# Side-chain requirements of an antibody interface with ribosomal protein bS16

The target was bS16, a protein of the small ribosomal subunit, from a bacterium of the Terrabacteria group. The sequence used may represent a single domain.

Target sequence: MAVKLRLKRIGGRQKPFYRIVAADSRSPRDGKFIEMIGTYNPVKGKDEINIDEEKALKWLNNGAEVTDTVRNIFSRKGIMEKYANSKTKASKKEVKKD

The site comprised several strands, adjoining loops and one face of a helix. The binder was an antibody Fv, with heavy (HC) and light (LC) chains each numbered sequentially. Residues without a chain label belong to the target.

Starting design: VH: EVQLVQSGAEVKKPGESLRISCKGSGYNFTDYKYSWVRQMPGKGLEWMGRIIPKYSITNYSPSFQGHVTLSADKSISTAYLQWSSLKASDTAIYYCARDGLGGYEYLDSWGQGTLVTVSS VL: DIQMTQSPSSLSASVGDRVTITCRASQSIISDFNWYQQKPGKAPKLLIYANDKLQSGVPSRFSGRLSGTDFTLTISSLQPEDFATYYCQQNFFSIYTFGQGTKVEIK

Structure prediction before any mutation:
């Protein structure tokens, strides 16, 4: 069963506000989710992003798919770089253990 | 129905290890998440952390990170709370609780609690 | 970090009284609030979830309401069996935080 990291809207019409959630990829976008990873408050010129980085990395390392929007948010917070670096370290460590 | 049955009371000395258990029945164990909650004598409730057995993912309260380990055995529908080295300050009642269905984040069913006493 | 301030810490009331317990989070705009009841020597029991939803089997005299940053539990007509400690709980980044508790004593 695939897991996707995606936005779930919780704000009103005039003030959109999002949870960043891990969810079953079969679930509707505004439906059930497994857990919350962070929040995204899109404010023109001053986006507010709060992420539990440890959770984000745990889901990425478990093979969760990431929507384009969430990937962008994670990149802006340096999470995608940290994820890539952890995979590079793991590859070098495995070669060294040979 | 839905039941969470915890292992029995424990009397331990500081520095000893301990694993306590929480067995779920009456539902599909892997459809849910499981939290552990500490209640020190005469005190309130403190959330310790959560495990998602289906994905083997754990989240810890900052206050408990590094002090305890959460695990689960899906084959026997059981969640575990473990200390590698108990302290006298670990004396408390420990509850397991099932997180709500479908991503709702509330504790809808609770075990009976396990009293852990750590004394010299 | 999120802190939960629950008030009052204790109260004493008569059977039939309307009782209100308030819980305020330092940051709570992104999560739902829940209420639990704990009787002496027993595990906690869920009363209210998702701010205002009544758990199955819970009497309708219990209700929850979110107003701004304040979340309240109301018991419209206090009964003898409502003698217990009540805890609010909030989720923030899937970290659960409990209030300190409110002990309700029947006069």
């Amino acid at each position: 069963m695939a897991v996707k990291l995606r936005l779930k809207r919780i704000g009103g019409r005039q003030k959109p506000f999002y949870r960043i959630v891990a969810a079953d990829s079969r679930s509707p976008r505004d439906g059930k989710f497994i857990e919350m990873i962070g929040t995204y408050n899109p404010v023109k010129g001053k986006d507010e992003i709060n992420i539990d980085e440890e959770k984000a990395l745990k889901w990425l390392n478990n093979g969760a798919e990431v929507t384009d929007t969430v990937r962008n948010i994670f990149s802006r917070k340096g999470i995608m770089e940290k994820y890539a670096n952890s995979k590079t370290k793991a590859s070098k460590k495995e070669v060294k253990k040979d | 129905e839905v039941q969470l049955v915890q292992s029995g009371a424990e009397v331990k000395k500081p520095g000893e290890s301990l694993r306590i258990s929480c067995k779920g029945s009456g539902y599909n164990f892997t459809d849910y998440k499981y939290s552990w909650v500490r209640q020190m004598p005469g005190k309130g409730l403190e959330w310790m952390g959560r495990i998602i057995p289906k994905y083997s993912i754990t989240n810890y309260s900052p206050s408990f990170q590094g002090h305890v380990t959460l695990s689960a055995d899906k084959s026997i529908s059981t969640a575990y709370l473990q200390w590698s080295s108990l302290k006298a300050s670990d004396t408390a009642i420990y509850y397991c609780a099932r997180d709500g269905l479908g991503g709702y984040e509330y504790l809808d069913s609770w075990g009976q609690g396990t009293l852990v006493t750590v004394s010299s | 970090d999120i802190q939960m301030t629950q008030s009052p810490s204790s109260l004493s009331a008569s059977v039939g009284d309307r009782v209100t317990i308030t819980c305020r989070a330092s940051q709570s705009i992104i999560s739902d609030f829940n209420w639990y009841q704990q009787k002496p020597g027993k595990a906690p029991k869920l009363l209210i979830y998702a701010n205002d939803k009544l758990q199955s089997g819970v009497p309708s005299r219990f209700s929850g309401r979110l107003s701004g940053t304040d979340f309240t539990l109301t018991i419209s007509s206090l009964q003898p069996e409502d003698f217990a400690t009540y805890y609010c709980q909030q989720n923030f980044f899937s970290i659960y935080t409990f209030g300190q508790g409110t002990k309700v004593e029947i006069k």

Initially, HC Lys33 hydrogen-bonded to the backbone of Ile34, and HC Arg50 formed a salt bridge with Glu35. CDR-H2 also reached helix residues Lys55, Lys58, Trp59 and Asn62, while the LC lay over Phe17, Met36, Gly38 and Thr39.

All structures were generated computationally, and effects on binding were predicted from them rather than measured. Each round was compared with the parent sequence, meaning the best design up to that point.

## The HC around Ile34

Round 1 combined HC Lys33Met + HC Gly102Glu and ranked worse. HC Lys33 had donated a hydrogen bond to the Ile34 backbone, which a methionine side chain cannot do, whereas HC Gly102 had only grazed Lys32 and Phe33. The variant could not be placed reliably, so that bond was only a possible explanation.

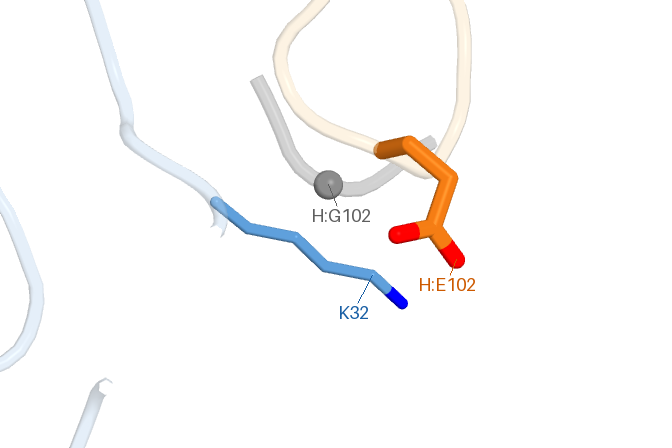
HC Gly102Glu near Lys32, overlaid on the parent pose, with the old side chain gray, the new one orange and target residues blue. Dashes in these pictures mark polar contacts in a single prediction; the text goes by what most predictions agree on, which may be fewer bonds.

In round 2, HC Tyr55Ser + HC Gly102Gln was predicted to weaken binding. The tyrosine ring had rested against Val3, Ile34 and Trp59, a hydrophobic patch that a small, polar serine would probably cover poorly. No dependable pose emerged, and the glutamine may also have contributed.

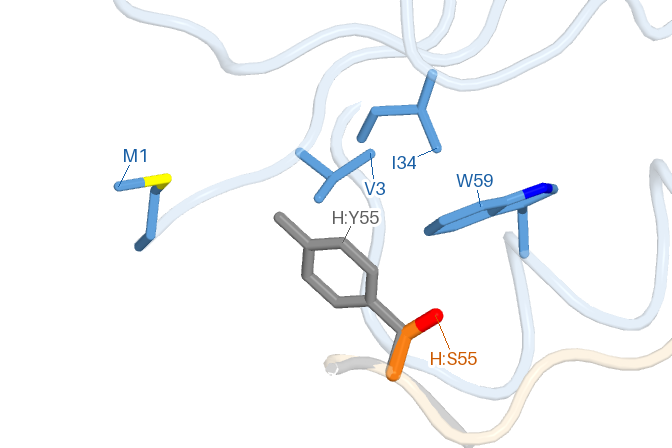
HC Tyr55Ser overlaid on the parent pose, with Met1, Val3, Ile34 and Trp59.

## CDR-L3 and CDR-H2 along the strands and helix

Round 3 tested LC Phe93Ile, which ranked far better and was carried forward. Phenylalanine had contacted Met36, Gly38, Asn50 and Asp52; isoleucine lay against Ile37, Gly38 and Asn50 and kept the backbone hydrogen bond to Lys55. Elsewhere, the HC Gly103 backbone gained a bond to Lys8, and HC Glu105 met Phe33. The smaller, branched side chain may have let both chains settle more favorably.

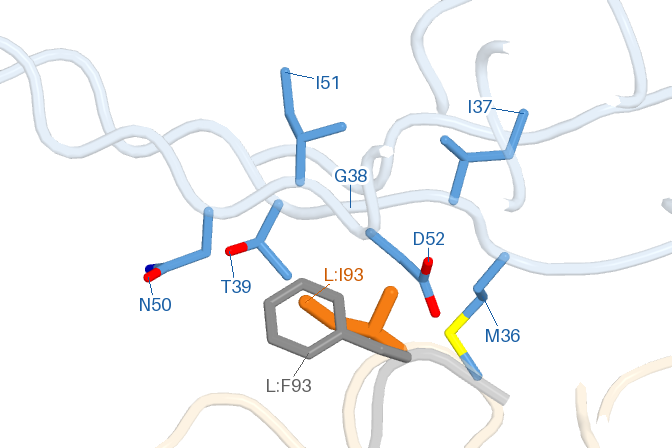
LC Phe93Ile among Met36, Ile37, Gly38, Asn50 and Asp52.

With HC Tyr55Ile + LC Asp32Glu, round 4 ranked far worse. In the parent sequence, the tyrosine covered Met1, Val3, Ile34 and Trp59, and the aspartate paired with Arg19. Isoleucine lacks the broad ring, and glutamate carries its charge farther out. Either could have spoiled the fit, but the new geometry was too uncertain to tell.

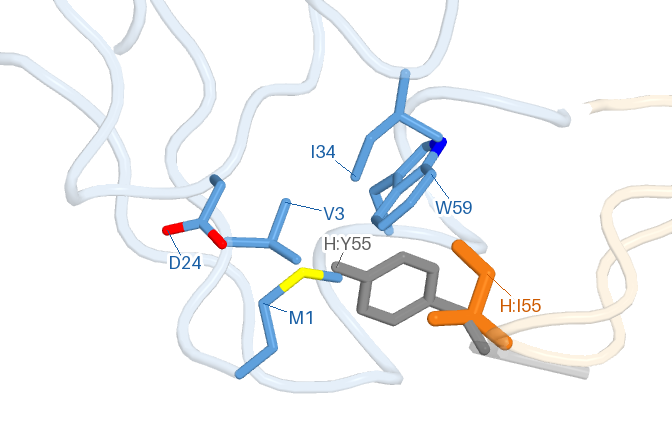
HC Tyr55Ile beside Met1, Val3, Ile34 and Trp59.

Round 5 introduced HC Arg50His + HC Ile57His, and predicted binding weakened. At HC position 50, the salt bridge to Glu35 became a hydrogen bond. HC His57 retained packing against Lys58 and Trp59 and added bonds to Glu35 and Trp59, while HC Gly103 lost its bond to Lys8. Largely neutral histidines may have been poor substitutes for a full positive charge beside Glu35.

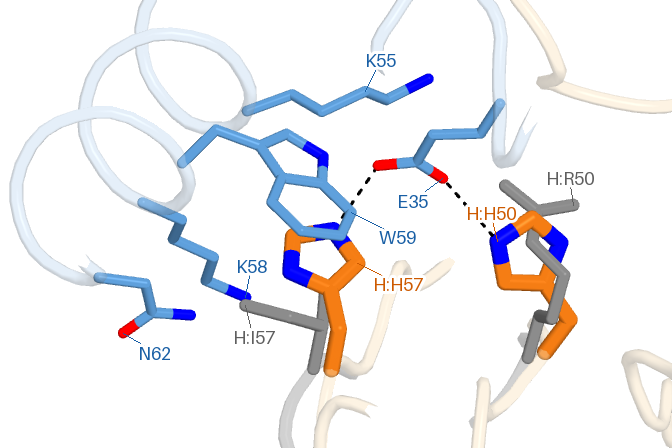
HC Arg50His + HC Ile57His with Glu35, Lys55, Lys58 and Trp59.

## The Phe17 loop and the Glu35 strand

The swaps of round 6, HC Leu101Tyr + LC Ile30Phe, ranked better and entered the parent sequence. HC Tyr101 reached Ile34, where leucine had made no persistent contact. LC Phe30 extended the packing from Phe17 to Ile10, Thr39 and Asn41, and its backbone bonded to Arg19. LC Ser94 also switched its hydrogen bond from the Met36 backbone to Asp52. Both rings plausibly buried more surface, although their contributions were not separated.

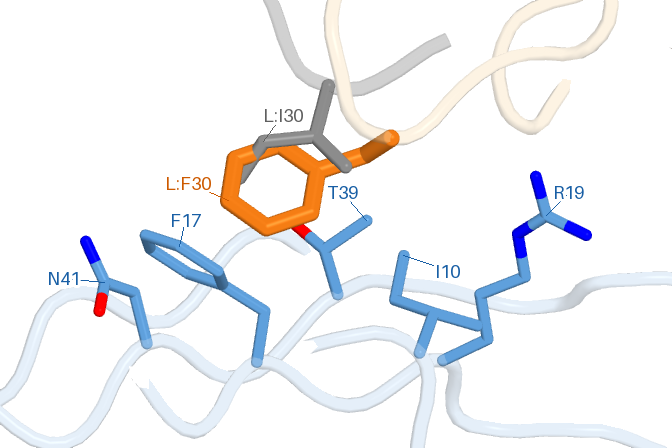
LC Ile30Phe with Ile10, Phe17, Arg19, Thr39 and Asn41.

HC Ile57Tyr, in round 7, was predicted to weaken binding. Tyrosine preserved the contacts with Lys58 and Trp59 and hydrogen-bonded to Glu35. However, Glu35 lost its salt bridge with HC Arg50, its packing with HC Ile52 and its bond with HC Asn59. The new bond apparently displaced a more valuable network.

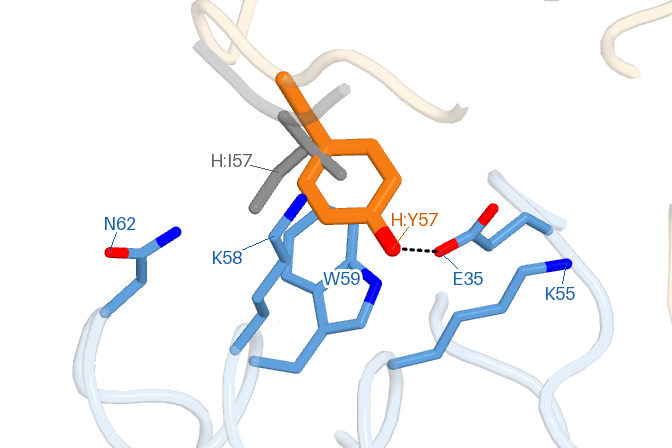
HC Ile57Tyr beside Glu35, Lys58 and Trp59.

Round 8 paired HC Gly102Asn + LC Phe30Trp and left the ranking essentially unchanged, so neither swap was kept. Asparagine, like glycine, only brushed Lys32. Tryptophan retained Ile10 and Phe17 but gave up Thr39, Asn41 and the bond to Arg19, suggesting that those additional contacts mattered little.

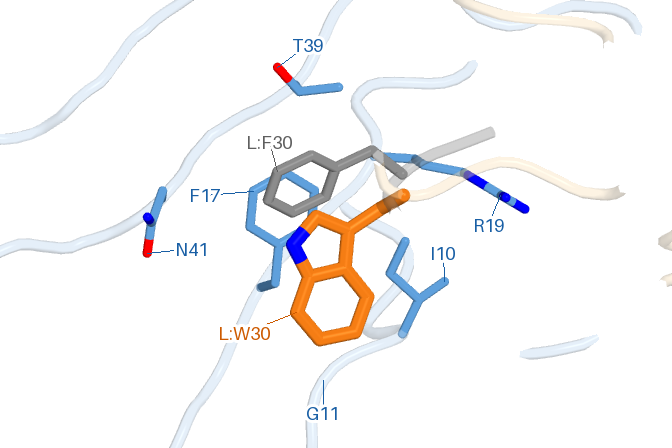
LC Phe30Trp with Ile10, Phe17, Arg19, Thr39 and Asn41.

In round 9, HC Lys33Ser + HC Arg50Tyr ranked far worse. Neither replacement engaged the target consistently, so both the bond to the Ile34 backbone and the Glu35 salt bridge disappeared. Hydrogen bonds from HC Asn59, HC Gly103 and LC Ser94 went as well. One or both of the long, basic side chains probably helped position the wider interface.

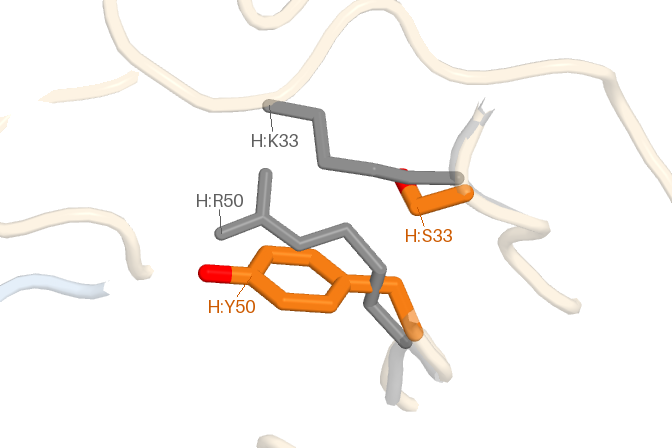
HC Lys33Ser + HC Arg50Tyr, with the parent binder overlaid on the new pose.

Round 10 made the swap LC Phe30Val, which ranked about level and was not adopted. Of the ring's former partners, valine touched only Phe17, while LC Ser94 returned from Asp52 to Met36. Every residue tried at LC position 30 reached Phe17, so a modest hydrophobic contact there may have sufficed.

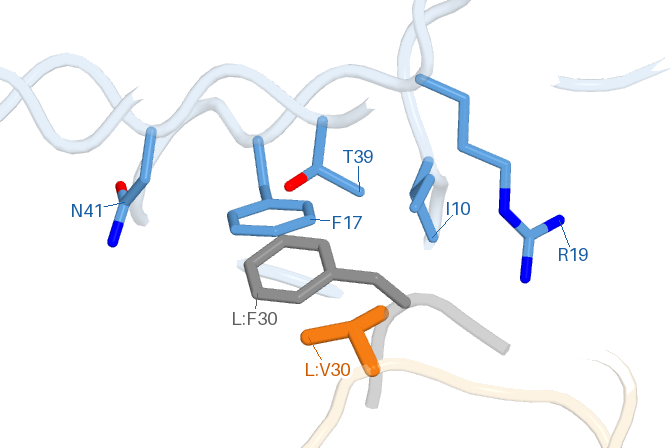
LC Phe30Val with Ile10, Phe17, Arg19, Thr39 and Asn41.

For HC Ile52Met + LC Ser31Leu in round 11, the prediction was much weaker binding. HC Ile52 had lain against Ile34 and Glu35, but methionine kept only Glu35, and LC Leu31 lost serine's marginal contact with Arg19. HC Asn59 also disengaged from Glu35 and Lys55, and HC Gly103 from Lys8. A compact, branched residue may suit this strand better than flexible methionine, though the LC swap could share responsibility.

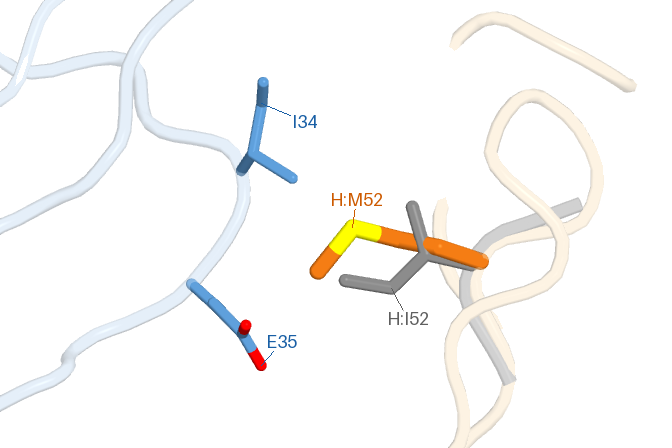
HC Ile52Met beside Ile34 and Glu35, with the parent binder overlaid on the new pose.

## CDR-H3 and the LC loops

Round 12, HC Gly103Trp + LC Ile93Asp, ranked worse. Tryptophan exchanged glycine's bond to Lys8 for one to the Asp30 backbone and leaned against Gly31 and Lys32. Aspartate merely skimmed Met36 and Asn50, losing isoleucine's packing and its backbone bond to Lys55. A carboxylate was plausibly ill suited to a packing position near Asp52, but its effect was not isolated.

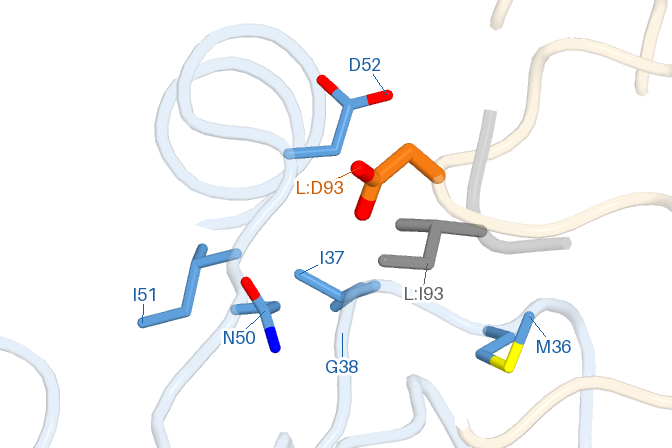
LC Ile93Asp among Met36, Gly38, Asn50 and Asp52.

After HC Tyr101Gly + LC Ser31Asn in round 13, predicted binding was about the same, and the parent sequence stood. Removing the ring eliminated its contact with Ile34, while asparagine turned a faint contact with Arg19 into a hydrogen bond. LC Asp32 gained packing against Met36, and LC Phe92 against Thr39. Gains may have offset losses, or the tyrosine may have contributed little.

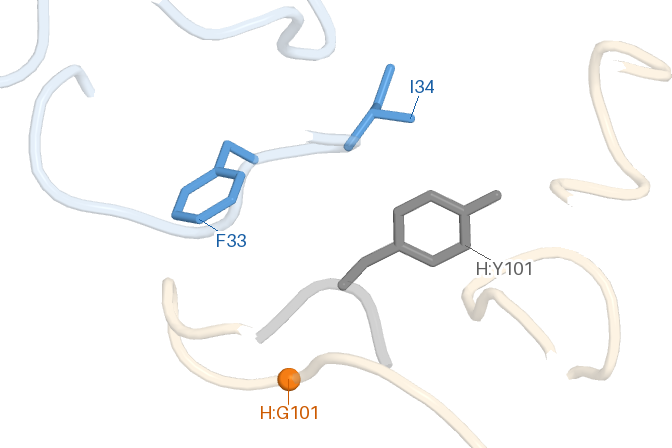
HC Tyr101Gly near Phe33 and Ile34.

In round 14, HC Gly103Glu + LC Ser31Asn was predicted to strengthen binding, and both swaps were retained. Glutamate lost the backbone bond to Lys8 and only grazed Lys8 and Phe33; asparagine made no lasting contact. LC Asp32 and LC Phe92 again met Met36 and Thr39, respectively, while LC Phe30 left Thr39 and Asn41. Charge attraction to Lys8 may have helped, but the contacts did not clearly explain the gain.

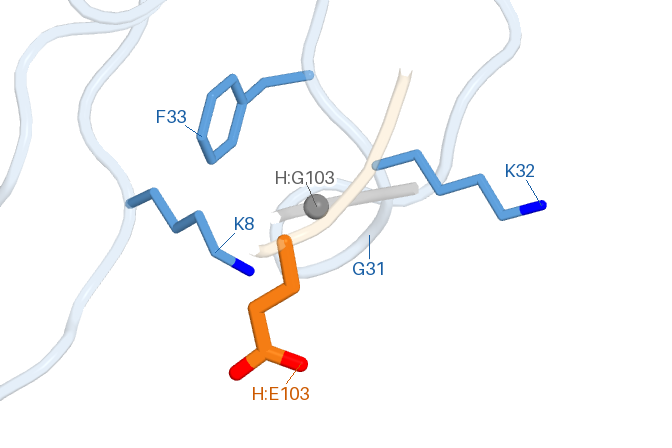
HC Gly103Glu with Lys8, Gly31, Lys32 and Phe33.

## The interface margins and CDR-H1

Round 15 brought HC Gly100Glu + LC Asn51Ala, with no appreciable change in rank. Neither position engaged the target steadily before or after, consistent with the neutral result, and the swaps were not carried forward.

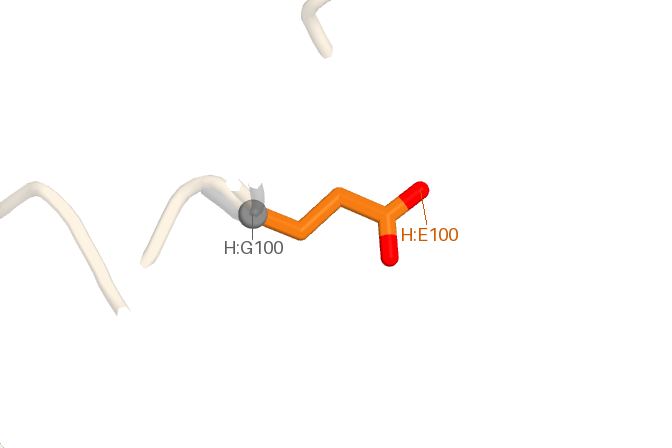
HC Gly100Glu, with no target residue close enough to show.

HC Asn28Ser + LC Phe33Leu ranked worse in round 16. These positions lacked persistent target contacts in either form, yet LC Asp32 lost its packing with Met36, and LC Ile93 with Thr39. An indirect effect on loop shape was possible, although the cause remained unresolved.

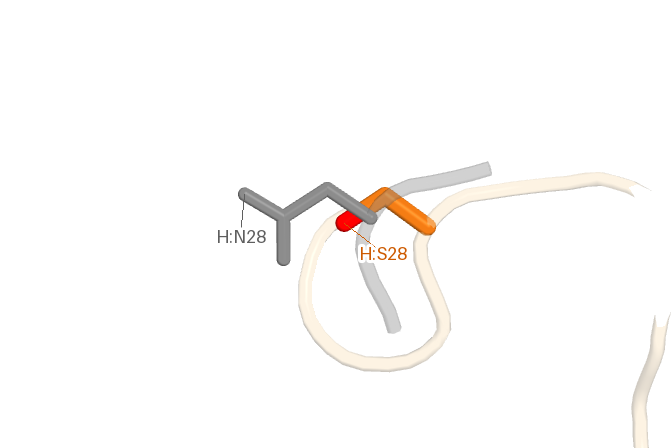
HC Asn28Ser, with no target residue close enough to show.

Round 17 examined HC Lys33Asp, which was predicted to weaken binding greatly. Aspartate formed a salt bridge with Lys32 in place of the bond to the Ile34 backbone. Meanwhile, HC Arg50 lost its bridge to Glu35, and HC Ile52 left both Ile34 and Glu35. This single charge reversal appeared to pull the HC out of alignment with the strand, a loss that the new ion pair did not repay.

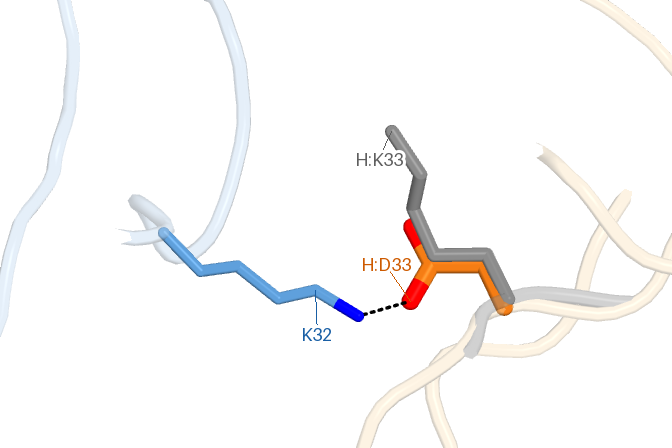
HC Lys33Asp near Lys32, with the parent binder overlaid on the new pose.

## The interface as a whole

The best design came from round 14 and carried HC Leu101Tyr + HC Gly103Glu + LC Ile30Phe + LC Ser31Asn + LC Phe93Ile. It ranked far better than the start, and its interface was predicted with moderate confidence.

Final design: VH: EVQLVQSGAEVKKPGESLRISCKGSGYNFTDYKYSWVRQMPGKGLEWMGRIIPKYSITNYSPSFQGHVTLSADKSISTAYLQWSSLKASDTAIYYCARDGYGEYEYLDSWGQGTLVTVSS VL: DIQMTQSPSSLSASVGDRVTITCRASQSIFNDFNWYQQKPGKAPKLLIYANDKLQSGVPSRFSGRLSGTDFTLTISSLQPEDFATYYCQQNFISIYTFGQGTKVEIK

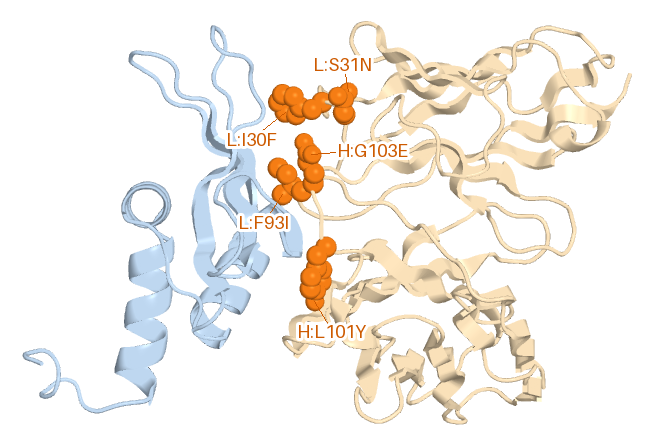
The final complex, with the target pale blue, the binder pale orange and side chains differing from the start as orange spheres.

The predictions favored an HC anchored on Ile34 and Glu35. HC Lys33 supplied a long, positive donor to the target backbone, HC Arg50 a counter-charge, HC Asn59 a hydrogen bond and HC Ile52 branched packing. Toward the helix, they favored aromatic HC Tyr55 over Val3, Ile34 and Trp59, and aliphatic HC Ile57 against Lys58 and Trp59. Of these preferences, only those at HC positions 33 and 57 were tested by single swaps.

On the LC, the clearest preference was for isoleucine over phenylalanine at position 93, against Gly38 and Asn50. LC position 30 tolerated hydrophobic residues of varied size beside Phe17, and LC Asp32 paired with Arg19. HC Glu103 and LC Asn31 were favored as a pair. The predictions argued against an acid at HC position 33, probably also at LC position 93, and against new polar contacts gained at the expense of the network around Glu35.